Designing a minibinder against GroES

A protein surface rich in glutamate and lysine poses a chemical problem: its charged groups are comfortable in water, and a binder must repay the cost of burying them. The site studied here, on the co-chaperonin GroES from Lactobacillales, mixed such residues with exposed backbone and scattered nonpolar side chains. All structures and outcomes below were computed, and none was confirmed by experiment.

Target sequence: MLKPLNERVIIQVQEEEEKTASGIVLPSAAKEKPQVGQVVAVADATDDYTPQVKVGDQVIFEKYAVSEIRYEGEDYLIIKEKDLTAVVE

Starting binder, 94 residues: SSNRALMLTFIFEYEGEVEAAFFIFANGKVIVIYEDAKGEIKAKQREVDYKNHPEEALRTAFSVLSELMGVELDLDKYLEAFNENLDYLKEFVQ

In the starting model, the binder's first strand paired with the target backbone between Glu15 and Gly23, while its other strands covered target residues including Pro34, Val36, Ile60 and Val88. Each mutant was made from the best design so far, the incumbent, and compared with it. Mutations were carried forward only when a mutant became the incumbent. Residues belong to the binder unless assigned to the target.

1. Thr9 to Gly in the first strand, with Glu84 to Asp in the second helix, was expected to lower affinity sharply. Thr9 had paired with the backbone of target Lys19 and Ala21, and Glu84 had rested against that alanine. The mutant could not be placed reliably. Glycine may have loosened the strand, though its effect was not isolated.

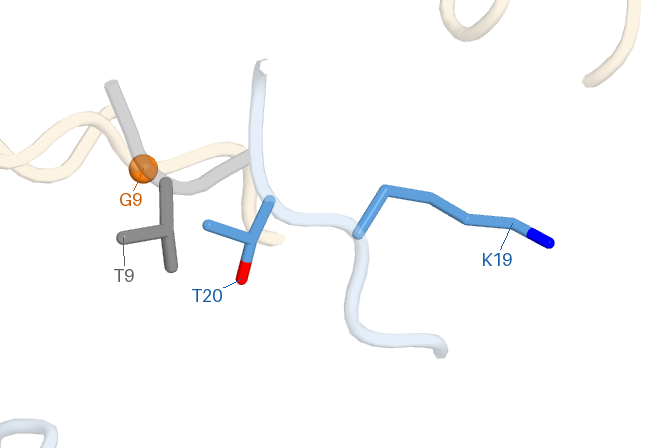
Thr9 to Gly near target Lys19 and Thr20, with the old side chain gray, the new one orange and target residues blue. Here and below, any dashes link polar atoms that lie close in one sampled model; the text follows the consensus of the predictions, so the two can differ.

2. In this binder, Phe12 to Val in the first strand greatly reduced predicted binding. Phe12 had only grazed target Gly23 and Ile24, yet the mutant had no dependable binding geometry. Such faint contacts did not explain the loss; the ring may have supported the binder's own fold.

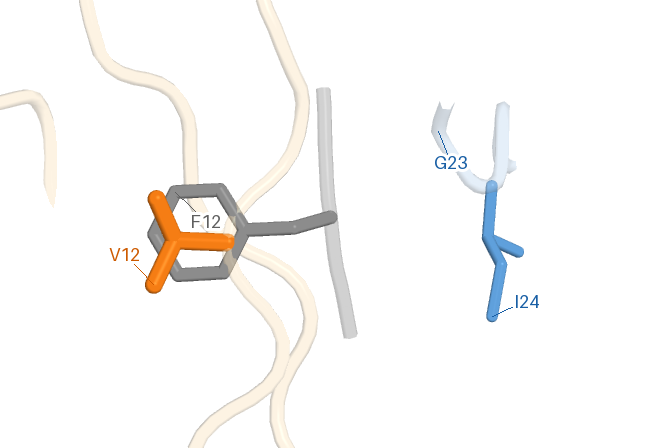
Phe12 to Val near target Gly23 and Ile24.

3. Ile41 to Phe in the fourth strand likely disfavored complex formation, according to the model. Isoleucine had nestled against target Ile60, whereas phenylalanine merely brushed target Pro34, and Gln45 lost its hydrogen bond to the backbone of target Val88. The rigid ring apparently fitted this nonpolar patch less well.

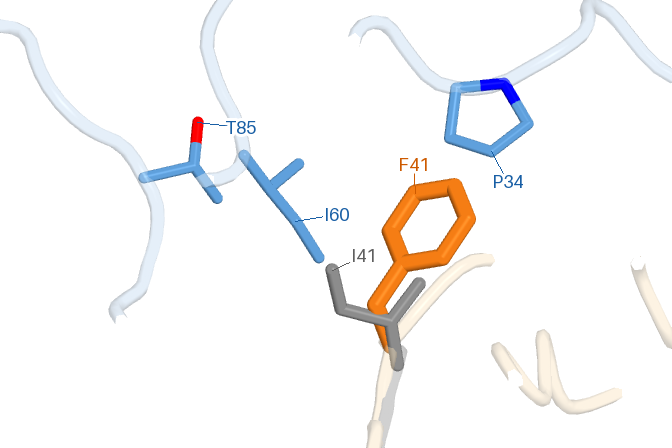
Ile41 to Phe near target Pro34, Ile60 and Thr85.

4. Ile31 to Val in the third strand, with Lys44 to Gln in the fourth, was expected to weaken affinity greatly. Ile31 had lain against target Gln58 and Val88, while Lys44 skimmed target Val88 and Glu89. No trustworthy complex emerged. Either the shorter hydrophobic side chain or the lost positive charge could have mattered.

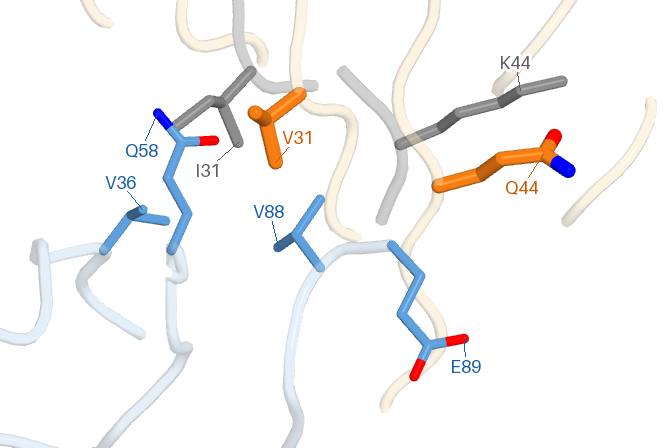
Ile31 to Val and Lys44 to Gln near target Gln58, Val88 and Glu89.

5. Ile33 to Leu and Glu35 to Val, both in the third strand, cut predicted binding severely. Ile33 had bridged target Pro34 and Ile60, and Glu35 had lightly touched target Lys31 and Glu32. The mutant's placement was uncertain, leaving altered branching and lost charge as inseparable possibilities.

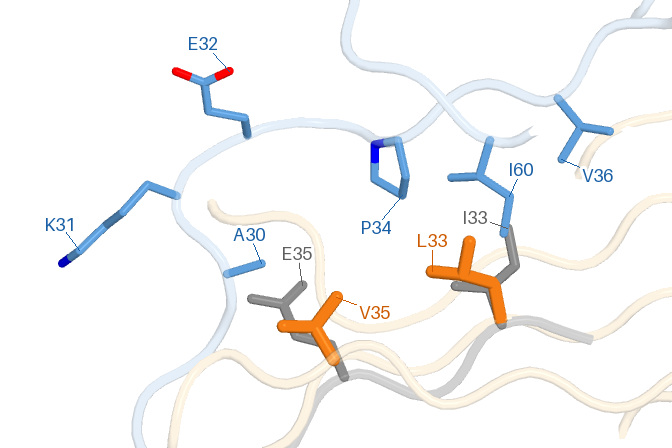
Ile33 to Leu and Glu35 to Val near target Lys31, Glu32, Pro34 and Ile60.

6. Met7 to Phe in the first strand likely favored complex formation in the model. Phenylalanine kept methionine's backbone bonds to target Glu17 and Lys19 and its contacts with target Lys33 and Pro34, while also reaching target Glu16 and Glu18. A broad ring can cover the nonpolar stems of charged side chains, which may explain the gain. This mutant became the incumbent.

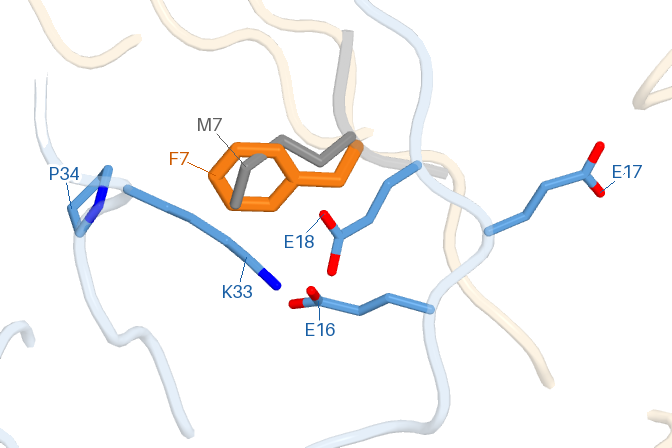
Met7 to Phe among target Glu16, Glu18, Lys33 and Pro34.

7. Ala26 to Glu in the second strand was expected to lower affinity steeply. Alanine had made only glancing contact with target Gln14, and the mutant found no convincing position. An added negative charge near the target's run of glutamates was a plausible cause.

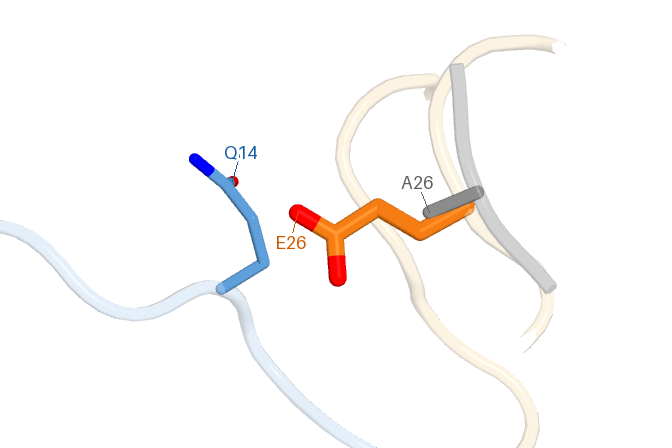
Ala26 to Glu beside target Gln14.

8. Together, Thr9 to Val, Val18 to Trp and Phe92 to Lys greatly reduced predicted binding. Thr9 had paired with the target strand, Val18 in the second strand had met target Ile24 and Lys31, and Phe92 in the second helix had grazed target Glu17. Without a reliable complex, the lost hydroxyl, added bulk and new charge could not be told apart.

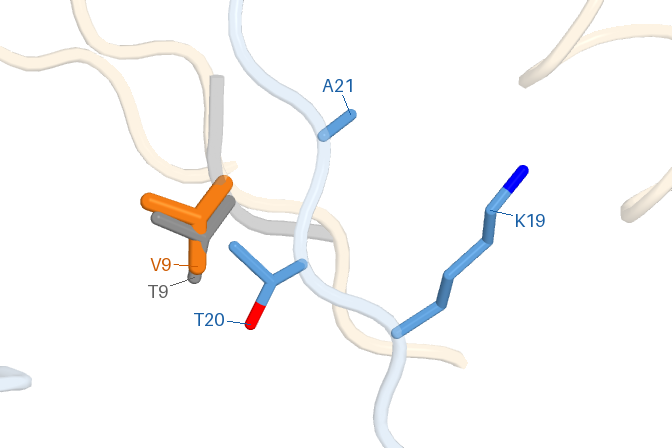
Thr9 to Val near target Lys19, Thr20 and Ala21.

9. Arg4 to Thr in the opening loop, with Asn85 to Phe in the second helix, likely disfavored complex formation strongly. Arg4 had formed a salt bridge with target Glu17, which threonine could not supply, while Asn85 had scarcely reached target Ala21. The modelled arrangement became unreliable, and either mutation could have been responsible.

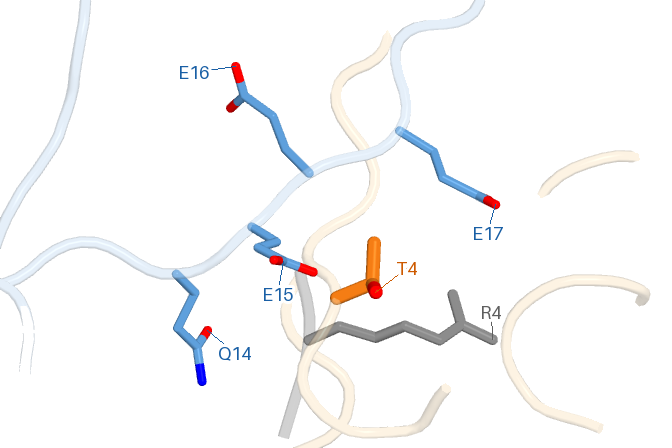
Arg4 to Thr near target Gln14, Glu15, Glu16 and Glu17.

10. Ile24 to Tyr and Ala26 to His, both in the second strand, were expected to raise affinity. Tyrosine retained the contact with target Val36 and extended to target Glu16, while histidine sat firmly against target Gln14, which alanine had only skimmed. Rings bearing polar groups seemed suited to this partly polar surface. The mutant became the incumbent.

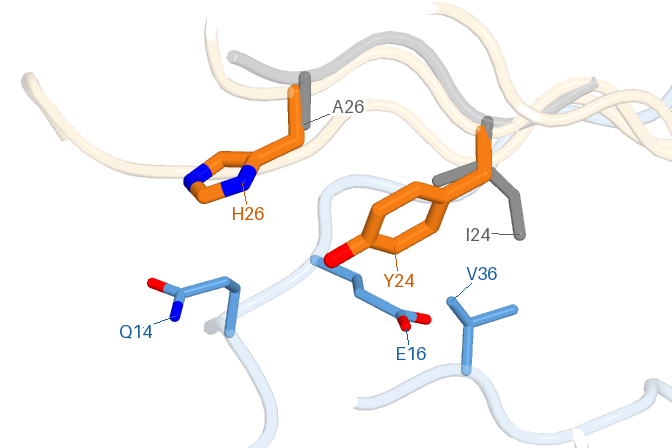
Ile24 to Tyr and Ala26 to His near target Gln14, Glu16 and Val36.

11. Phe10 to Ile in the first strand, with Phe92 to Tyr in the second helix, reduced predicted binding substantially. Position 10 lost its faint touch on target Gly23, and position 92 loosened against target Glu17. Neighboring Ile11 also lost backbone bonds to target Ala21 and Gly23, suggesting that the strand pairing had frayed without compensation.

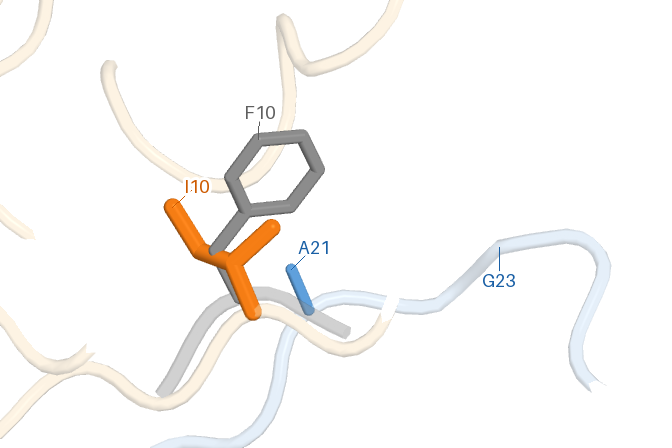
Phe10 to Ile near target Ala21 and Gly23.

12. Leu6 to Trp and Phe10 to Leu in the first strand, with Ala81 to Pro in the second helix, likely disfavored the modelled complex heavily. Tryptophan added target Lys19 to leucine's contact with target Glu17, but Ile11, Pro81 and Glu84 all lost contact or bonding with target Ala21. Proline may have distorted the helix, although no mutation was tested alone.

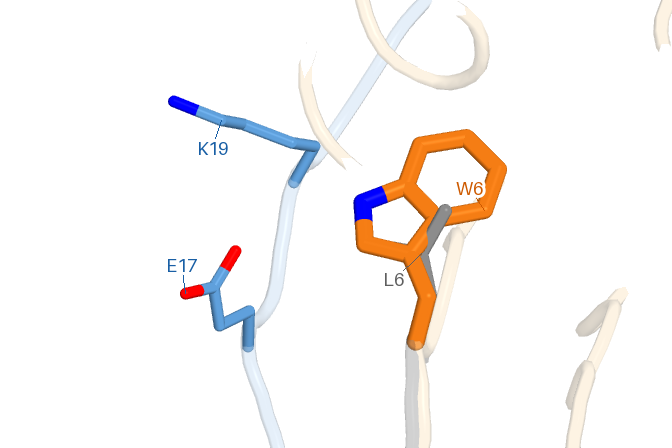
Leu6 to Trp beside target Glu17 and Lys19.

13. Arg4 to Lys, Phe7 to Asn and Tyr88 to His were expected to lower affinity considerably. Lys4 gained a salt bridge with target Glu15, and His88 in the second helix still touched target Lys19. Asn7 preserved the backbone pairing but gave up target Glu16 and Pro34, making the missing ring the likeliest cause.

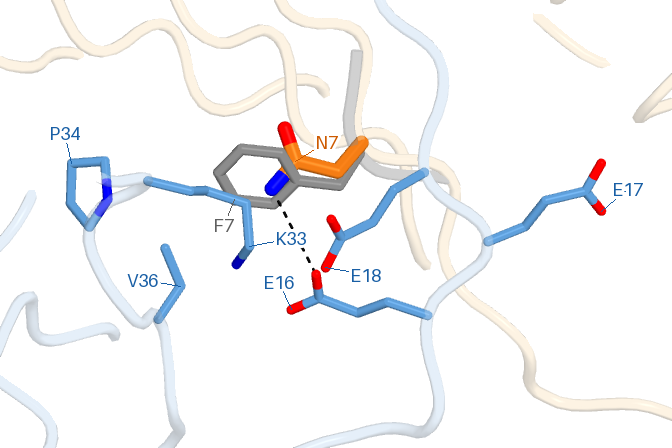
Phe7 to Asn near target Glu16, Lys33 and Pro34.

14. In this binder, Phe10 to Gln, Ile11 to Glu and Val18 to Ala boosted predicted binding. Gln10 hydrogen-bonded to the backbone of target Ser22, and Glu11 traded backbone pairing with target Ala21 and Gly23 for a bond to the backbone of target Lys31. Ala18 exchanged target Ile24 for Leu26 and Ala29, and Glu84 gained bonds to target Ser22. The target loop apparently resettled against polar partners and a smaller side chain. All three mutations entered the incumbent, with the credit undivided.

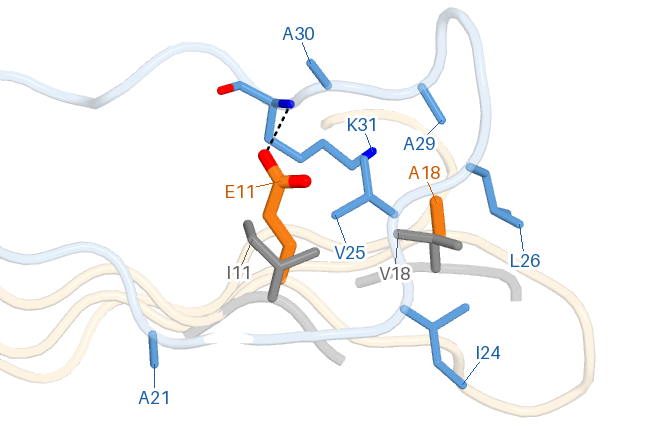
Ile11 to Glu and Val18 to Ala near target Ile24, Leu26, Ala29 and Lys31.

15. Reverting Tyr24 to Ile likely disfavored complex formation in the model. Isoleucine still met target Val36 but fell short of target Glu16. This isolated one of the mutations in mutant 10 and indicated that tyrosine contributed in its own right, probably through its longer reach.

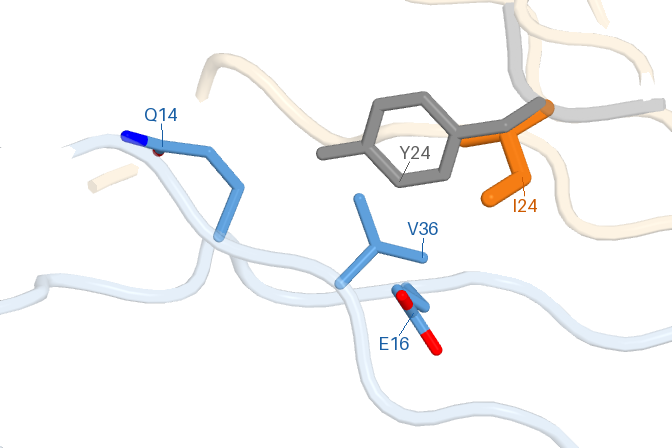
Tyr24 to Ile near target Glu16 and Val36.

16. Asn3 to Leu, Phe7 to Leu and Gln10 to His were expected to lower affinity sharply. Position 3, in the opening loop, remained peripheral. Leu7 reached target Glu18 but, like asparagine, lost target Glu16 and Pro34. His10 leaned on target Ala21 and dropped the bond to target Ser22. Either loss may have outweighed a new salt bridge between Glu35 and target Lys31.

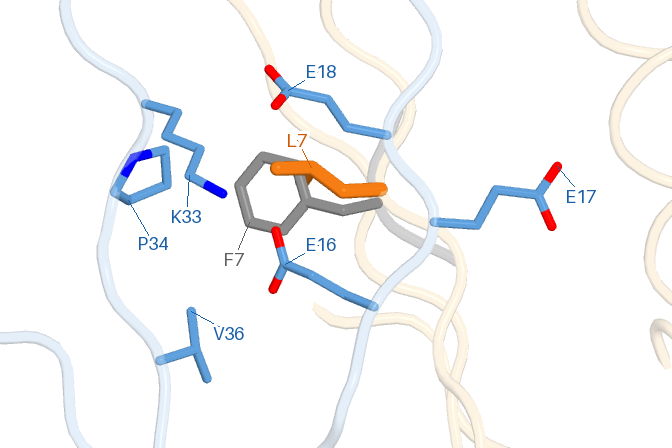
Phe7 to Leu near target Glu16, Glu18, Lys33 and Pro34.

17. Ala5 to Arg in the first strand greatly reduced predicted binding. Arginine kept the backbone pairing with target Glu15 and Glu17, added a salt bridge to target Glu16 and hydrogen-bonded to the backbone of target Val36. However, Phe7 and Tyr24 both lost target Glu16, suggesting that the new contacts displaced better ones.

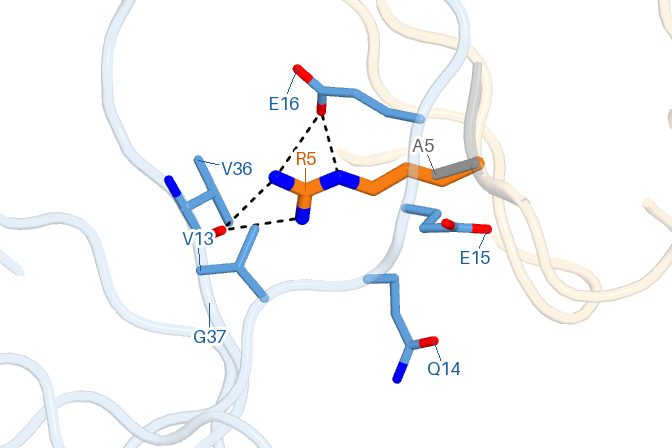
Ala5 to Arg near target Gln14, Glu16 and Val36.

18. Ala20 to Phe in the second strand, with Ala43 to Leu in the fourth, likely disfavored the modelled complex strongly. Phe20 still met target Lys31, and Leu43 reached target Ile60 as well as Val88. Yet Gln10 and Glu11 lost their hydrogen bonds to the target, and Ala18 lost target Leu26. Added bulk may have unseated the loop.

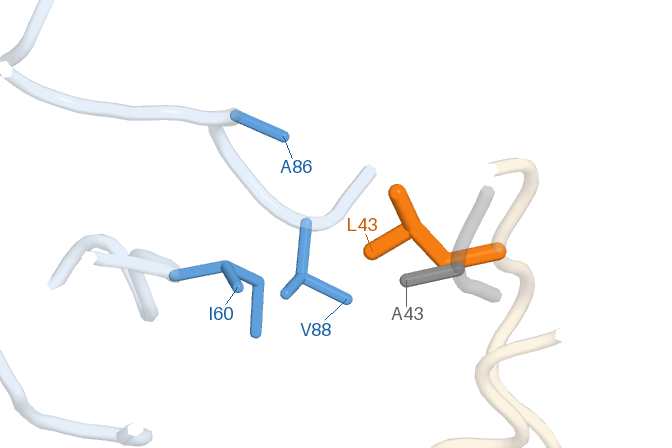
Ala43 to Leu near target Ile60, Ala86 and Val88.

19. Ala5 to Trp was expected to lower affinity markedly. Tryptophan spread across target Gln14, Glu16, Val36 and Gln58, but again Phe7 and Tyr24 lost target Glu16, and Glu11 lost its bond to target Lys31. Since chemically different large residues behaved alike here, crowding was the likely explanation.

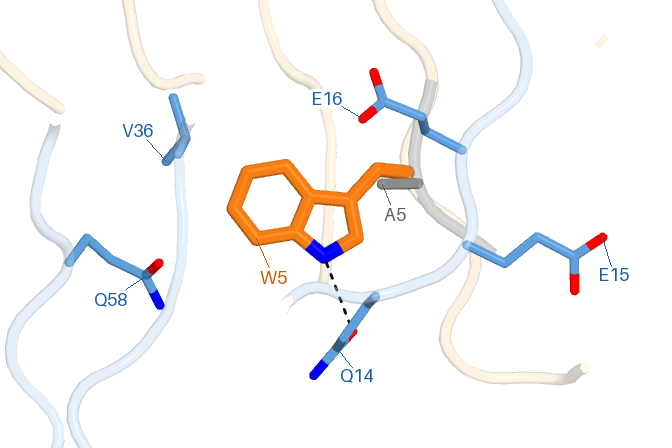
Ala5 to Trp near target Gln14, Glu16, Val36 and Gln58.

The best design was mutant 14, carrying Phe7, Gln10, Glu11, Ala18, Tyr24 and His26. It had a confidently modelled interface and was predicted to bind far better than the start.

Final binder: SSNRALFLTQEFEYEGEAEAAFFYFHNGKVIVIYEDAKGEIKAKQREVDYKNHPEEALRTAFSVLSELMGVELDLDKYLEAFNENLDYLKEFVQ

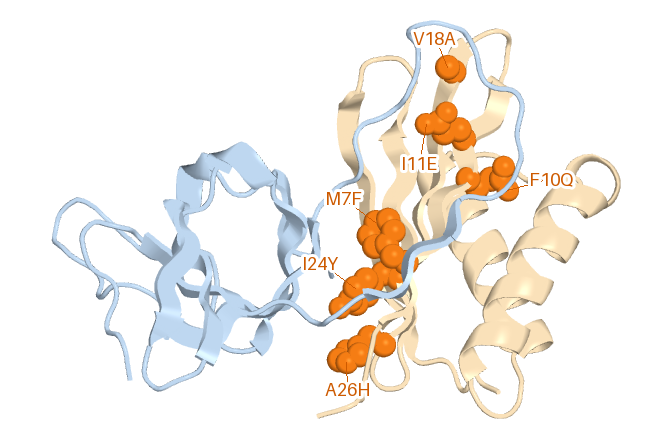
The final complex, with the target pale blue, the binder pale orange and side chains that differ from the start as orange spheres.

For this target, the predictions favored backbone pairing through binder positions 5, 7 and 9, with small Ala5 leaving room for aromatic Phe7 and Tyr24 to cover target Glu16, Pro34 and Val36. Along the target loop, they favored polar Gln10 and Glu11 with small Ala18, as a set. Ile31, Ile33 and Ile41 supplied aliphatic cover for target Pro34, Ile60, Thr85 and Val88, though only Ile41 was tested alone.

The predictions argued against bulk at position 5, a ring at 41, negative charge at 26, shrinking Phe12 and enlarging positions 20 and 43 together. Extra contacts were a poor bargain when they disturbed those already in place.